# Mutating a minibinder against an anti-anti-sigma factor

The target is an anti-anti-sigma factor from Oxalobacteraceae.

Target sequence: MAESNPMLSIDALTFLTAHQALEQGAAAIRAGETVFDLGGVKAADSSGVALLLAWQRRARDAGHRLTFVNVPDNVQKLAALYGVDTLLPQA

Starting binder: SKEKILDYLGLLAEKLFAKIEDPGKTVEDISKEMKDDIEDAIEKNGVEDEKEREEIRRAFENFIKALQ

Modelled complex:
């Protein structure tokens, strides 16, 4: 299963877990992943928005267009509140 | 210029996460350092428009409040 979506193993996008999530996404980007499936996320706070922004920046530096699927509803609401939802492409 | 602002916010988010991992830093230390990082980014990237500078500062302040 080397080509399964590796981001499904992430169950939290929270302040406490943010650095581990960031590095996992960075490794996936280096491995060529262009779609992040966040359907495994069960808990998220405002750091989830920051994670999406940081992952997007990492992907742009690598020359990739990154898209997200199954973004948790509260993360989408927070992104809209911060005015960045239109900058975060979803497949 | 939204793409520039998005890049700056992504960079600042990464700097924030790195500071959080440092067990020797208090919330006050992190807040002060992030304010310095914002001003440094504004100066290095030549953001001379005062409205853009304020937008960057406000976005960071909102994010820090959410961590409270």
């Amino acid at each position: 299963m080397a080509e399964s979506n590796p981001m499904l193993s992430i169950d939290a996008l929270t302040f406490l877990t943010a650095h581990q999530a960031l590095e996992q996404g960075a490794a996936a980007i280096r491995a060529g992943e262009t779609v992040f499936d966040l359907g495994g996320v069960k808990a998220a706070d405002s750091s989830g928005v920051a994670l999406l922004l940081a992952w997007q920046r990492r992907a742009r530096d690598a020359g990739h267009r990154l898209t997200f699927v199954n973004v948790p509803d509260n993360v989408q609401k927070l992104a809209a509140l911060y005015g960045v939802d239109t900058l975060l492409p979803q497949a | 210029s939204k793409e520039k602002i998005l890049d700056y916010l992504g960079l600042l988010a990464e700097k924030l996460f790195a500071k959080i991992e440092d067990p020797g830093k208090t919330v006050e230390d992190i807040s002060k350092e992030m304010k310095d990082d914002i001003e440094d980014a504004i100066e290095k990237n030549g953001v001379e428009d005062e409205k853009e500078r304020e937008e960057i500062r406000r976005a960071f302040e909102n994010f820090i409040k959410a961590l409270q």

All structures and binding outcomes here were predicted by computer, not measured.

## Step 1: E14→D and A66→L

In the starting binder, E14 on helix 1 formed salt bridges with target R57 and R58, while A66 on helix 3 grazed target S46 and Y82. With E14→D and A66→L, the binder was predicted to bind less avidly than the template, meaning the best design so far. No reliable pose emerged. Aspartate may be too short to reach the arginines, but the two mutations' effects could not be separated.

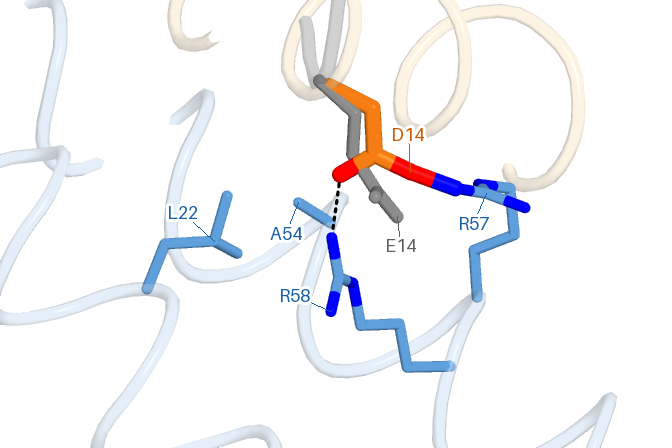
E14→D, with the old side chain gray, the new one orange, and target L22, A54, R57 and R58 blue. Only one of the repeated predictions is pictured each time, with dashes for its possible hydrogen bonds; the text counts only contacts that most of the models share.

## Step 2: F17→A

Binder F17, on helix 1, rested against target A18, A50 and L51. Modelling made F17→A a probable impairment and left the binder's placement uncertain. A methyl group presumably could not cover the nonpolar patch beneath the ring.

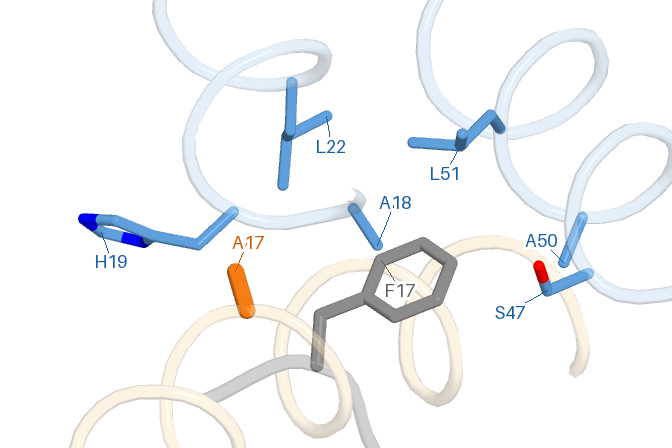
F17→A near target A18, A50 and L51.

## Step 3: E14→I

E14→I replaced the binder's partner for target R57 and R58 with a branched hydrocarbon. Predicted binding went down, and the complex could not be modelled confidently. Isoleucine cannot form salt bridges, which likely explained the drop.

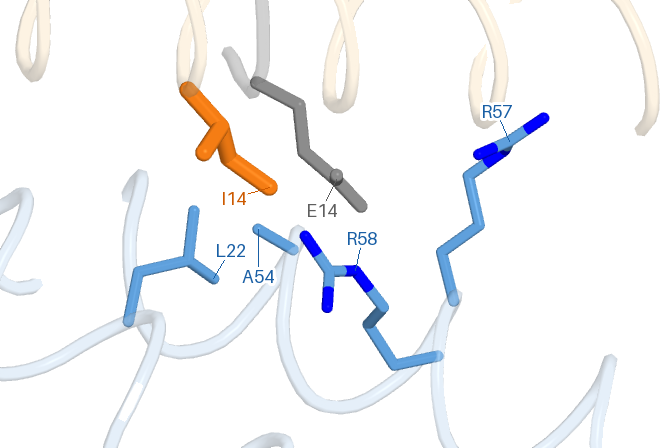
E14→I overlaid on the template's pose, beside target L22, R57 and R58.

## Step 4: E14→Q

E14→Q kept the length of the binder side chain bridging those arginines but removed its charge. Computed binding was down against the template, with no dependable pose. Reach and hydrogen bonding apparently could not substitute for a carboxylate.

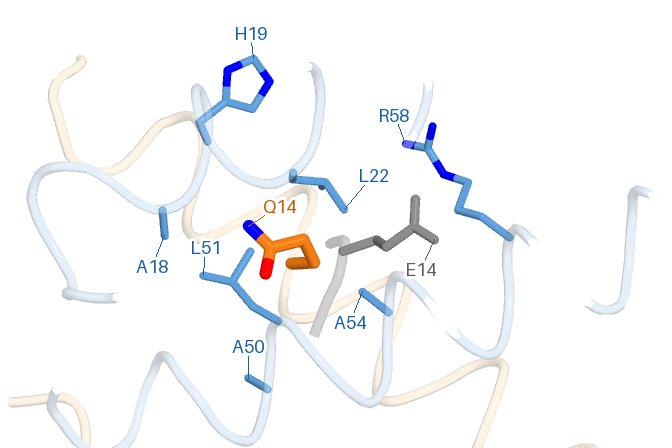
E14→Q overlaid on the template's pose, near target L22, A54 and R58.

## Step 5: A59→V

Binder A59, on helix 3, had no consistent contact with the target. Under A59→V, the predicted interaction was favoured, and this variant became the template. V59 reached target V84, probably filling a small hydrophobic gap. Elsewhere, binder E14 met target L22 and binder F63 met target S46, although binder D7 came near the like-charged target D61.

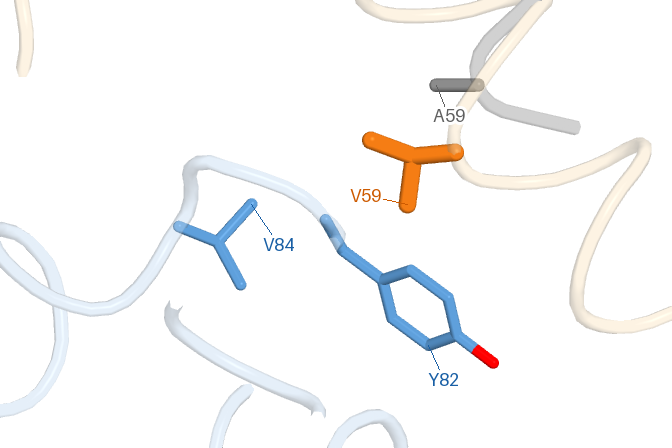
A59→V beside target Y82 and V84.

## Step 6: L16→A

Binder L16, on helix 1, only brushed target F15. The L16→A variant was expected to bind far less avidly than the template and had no convincing pose. So light a contact did not explain the loss; the leucine may have braced the binder's own helices.

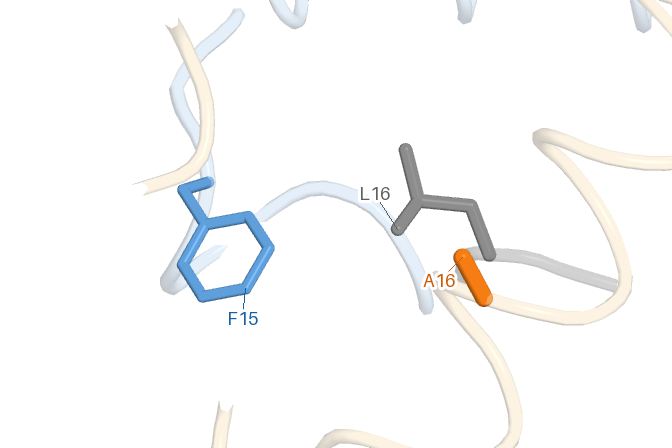
L16→A beside target F15.

## Step 7: E14→I and F17→I

Binder E14 engaged target L22, R57 and R58, and binder F17 covered target A18, A50 and L51. Together, E14→I and F17→I were a large predicted impairment, leaving no credible complex. Losing both charge and ring plausibly weakened neighbouring anchors, though F17→I was not tested alone.

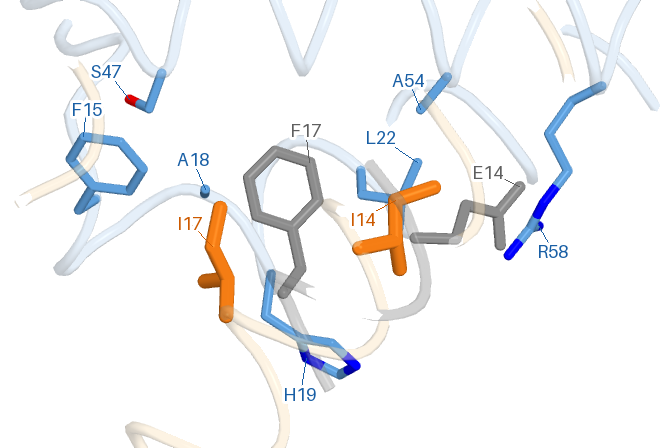
E14→I and F17→I overlaid on the template's pose, near target A18, L22 and R58.

## Step 8: E3→S and A66→L

Binder E3, early in helix 1, skimmed target R60, while binder A66 now lay against target F15. With E3→S and A66→L, modelled binding fell. S3 hydrogen-bonded to target R60 and L66 pressed against target S46 and Y82, but binder F63 lost its contact with S46. The leucine may have crowded F63, although neither mutation was isolated.

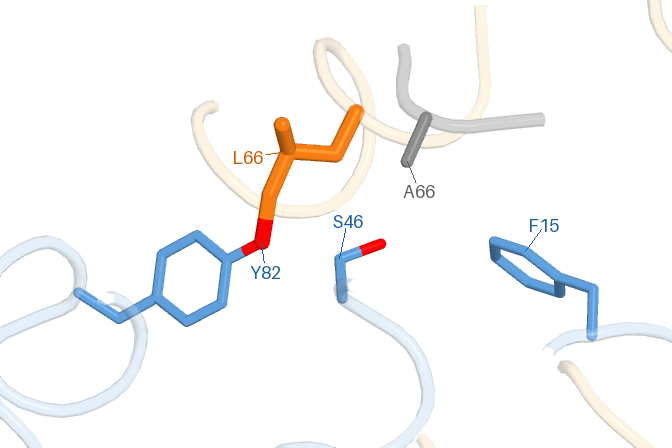
A66→L among target F15, S46 and Y82.

## Step 9: L9→H

Binder L9, on helix 1, sat against target L53. L9→H put predicted binding below the template's. H9 only grazed target L53 and V84, while binder L6 gained contacts with target R57 and R60. A polar ring probably suited the greasy surface less well than leucine.

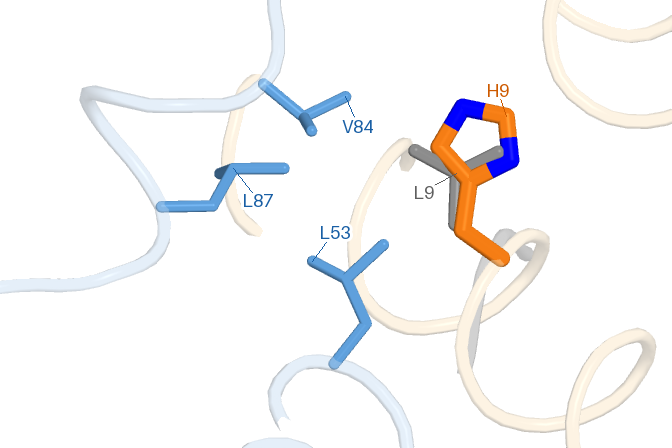
L9→H near target L53, V84 and L87.

## Step 10: L6→I and E55→K

Binder L6 on helix 1 contacted target L53 and Q56, and binder E55 on helix 3 lightly touched target loop residue G83. The modelled interaction was favoured under L6→I and E55→K, and both entered the template. I6 lay against target Q56, R57 and L87, while K55 rested on G83 and hydrogen-bonded to its backbone. Either the altered packing or the new bond could have helped.

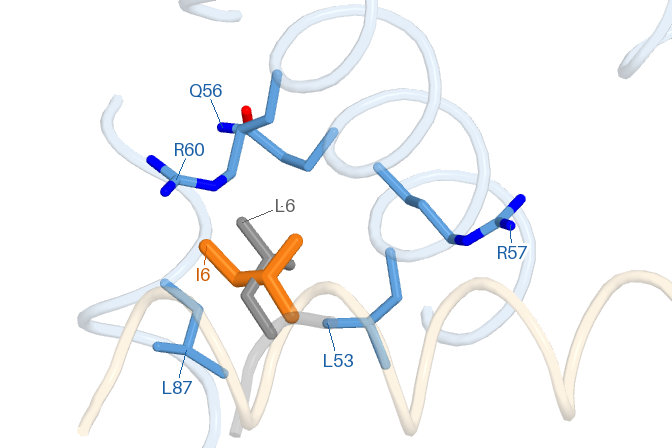
L6→I among target L53, Q56, R57 and L87.

## Step 11: E14→Q

In the updated template, binder E14 still touched target L22 and paired with R57 and R58. With E14→Q, the binder was expected to bind far less avidly, and its pose was unreliable. The mutations gained elsewhere seemingly had not made this charge dispensable.

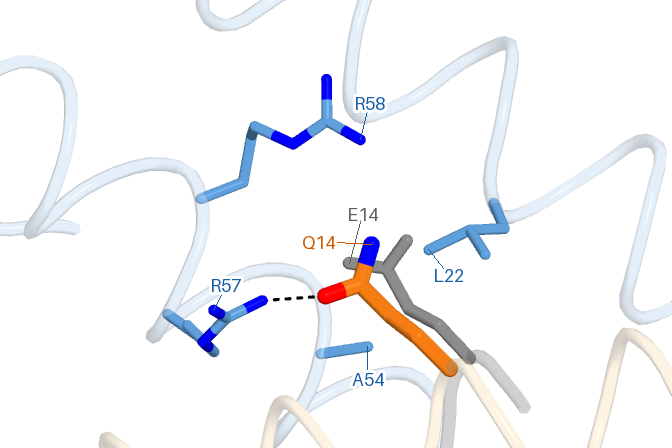
E14→Q beside target L22, R57 and R58.

## Step 12: L11→W

Binder L11, on helix 1, leaned on target R57. L11→W was computed to be a probable wash, so the template kept leucine. W11 touched the same arginine, suggesting that the extra bulk found nothing more to grip.

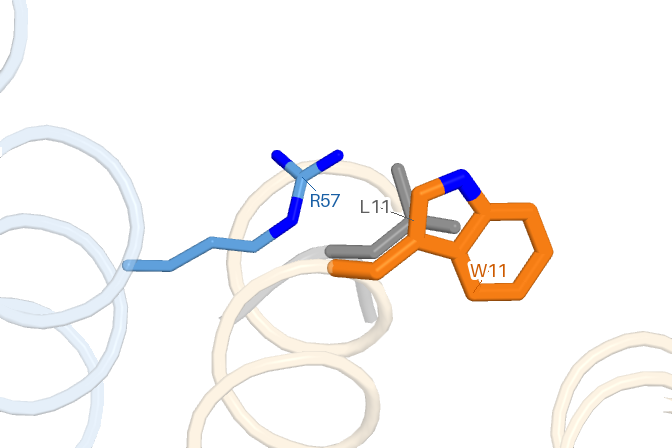
L11→W beside target R57.

## Step 13: E14→W

E14→W placed a large ring where the binder's glutamate met target L22, R57 and R58. Predicted binding dropped sharply, and no trustworthy pose remained. The lost charge was a likely cause, perhaps compounded by crowding.

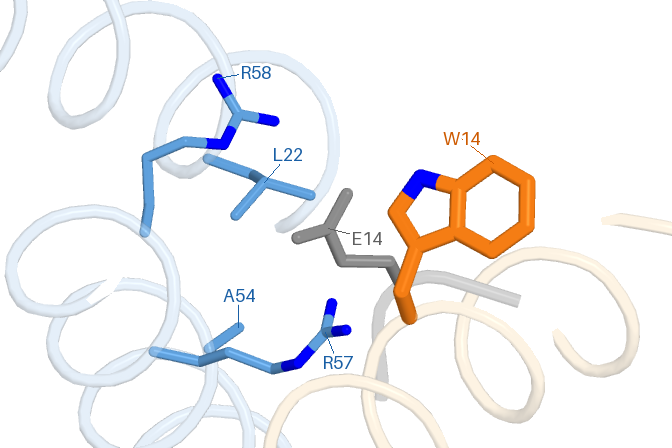
E14→W near target L22, A54, R57 and R58.

## Step 14: A13→Y

Binder A13, on helix 1, nestled against target A50. A13→Y left computed binding far below the template's, without a well-defined pose. Facing alanines let helices approach closely, and tyrosine probably had no room between them.

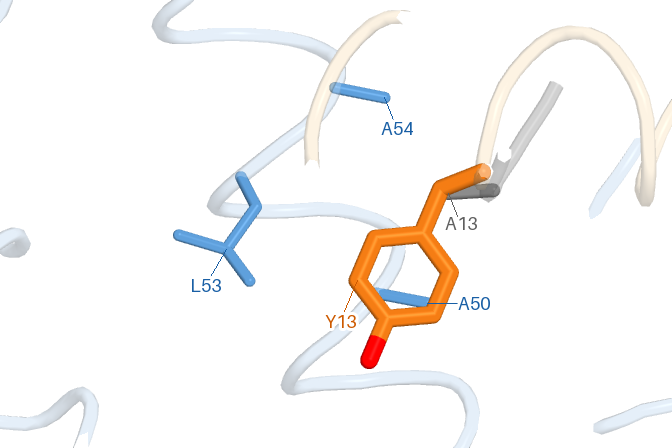
A13→Y facing target A50, L53 and A54.

## Step 15: N45→Y

Binder N45, on helix 2, made no lasting target contact. Under N45→Y, the interaction was predicted to be favoured, and the template took on the mutation. Y45 just reached target R57. Aromatic rings can associate well with arginine, but this faint contact hardly explained the gain.

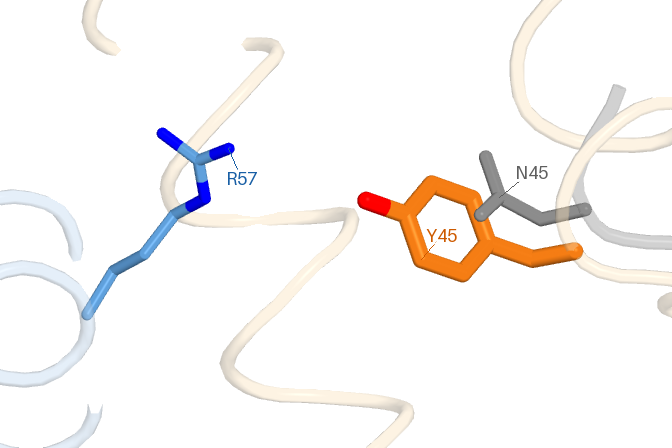
N45→Y near target R57.

## Step 16: I6→L

Binder I6 contacted target Q56, R57 and L87. With I6→L restoring the starting residue, the binder was predicted to bind less avidly than the template. L6 touched target L53 in place of L87, and binder E3 lost its packing against target R60. Because binder K55 stayed, this step showed a preference for isoleucine itself, perhaps because its branching fitted better against L87.

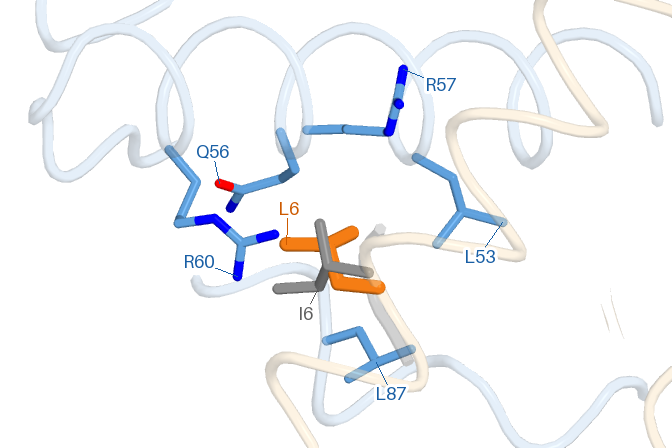
I6→L among target L53, Q56, R57, R60 and L87.

## Step 17: Y8→A

Binder Y8, on helix 1, had no persistent target contact. Modelling made Y8→A a probable improvement, and it was kept. A8 had no such contact either, but binder Y45 gained a hydrogen bond to target R57. Binder I5, I6 and K55 lost packing against target L87, R57 and G83, respectively. The effect was presumably indirect, with removal of the ring perhaps letting Y45 settle.

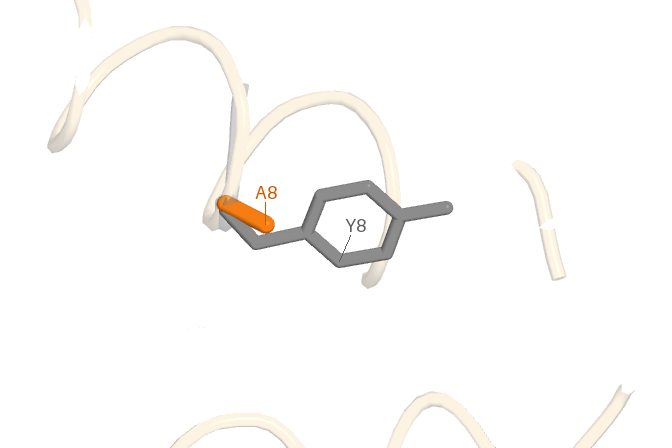
Y8→A, with no target residue close enough to be drawn.

## The design with L6→I, Y8→A, N45→Y, E55→K and A59→V

The best design carried these five mutations and was predicted to bind far better than the starting binder.

Final binder: SKEKIIDALGLLAEKLFAKIEDPGKTVEDISKEMKDDIEDAIEKYGVEDEKEREKIRRVFENFIKALQ

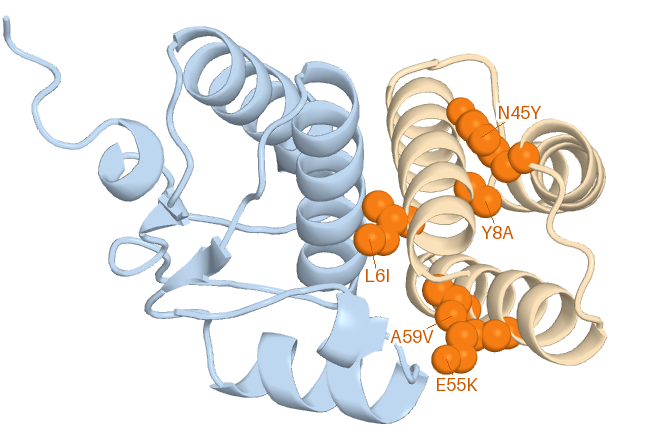
The final complex, with the target pale blue, the binder pale orange and the mutated side chains as orange spheres.

## What this target wants from a binder

The predictions favoured an interface built on binder helix 1. Position 14 needed glutamate, apparently for both charge and reach toward target R57 and R58. Around it, they preferred phenylalanine at 17 over target A18, A50 and L51, a small residue at 13 opposite target A50, leucine at 9 against target L53, and isoleucine at 6 beside target Q56 and L87.

Helix 3 added support, with binder F63 against target S46, V49, A50 and Y82, and binder A66 and L67 against target F15. The models also favoured tyrosine at binder position 45, alanine at 8 and valine at 59, although the valine's contact with target V84 was not evident in the final complex. Binder K55 bonded to the target's G83 backbone, but its own contribution was untested.

The predictions argued against neutralising binder E14, enlarging A13, trimming L16 or F17 to alanine, or putting polar histidine at 9. Leucine at 66 also warranted caution, since both pairs containing it lowered predicted binding.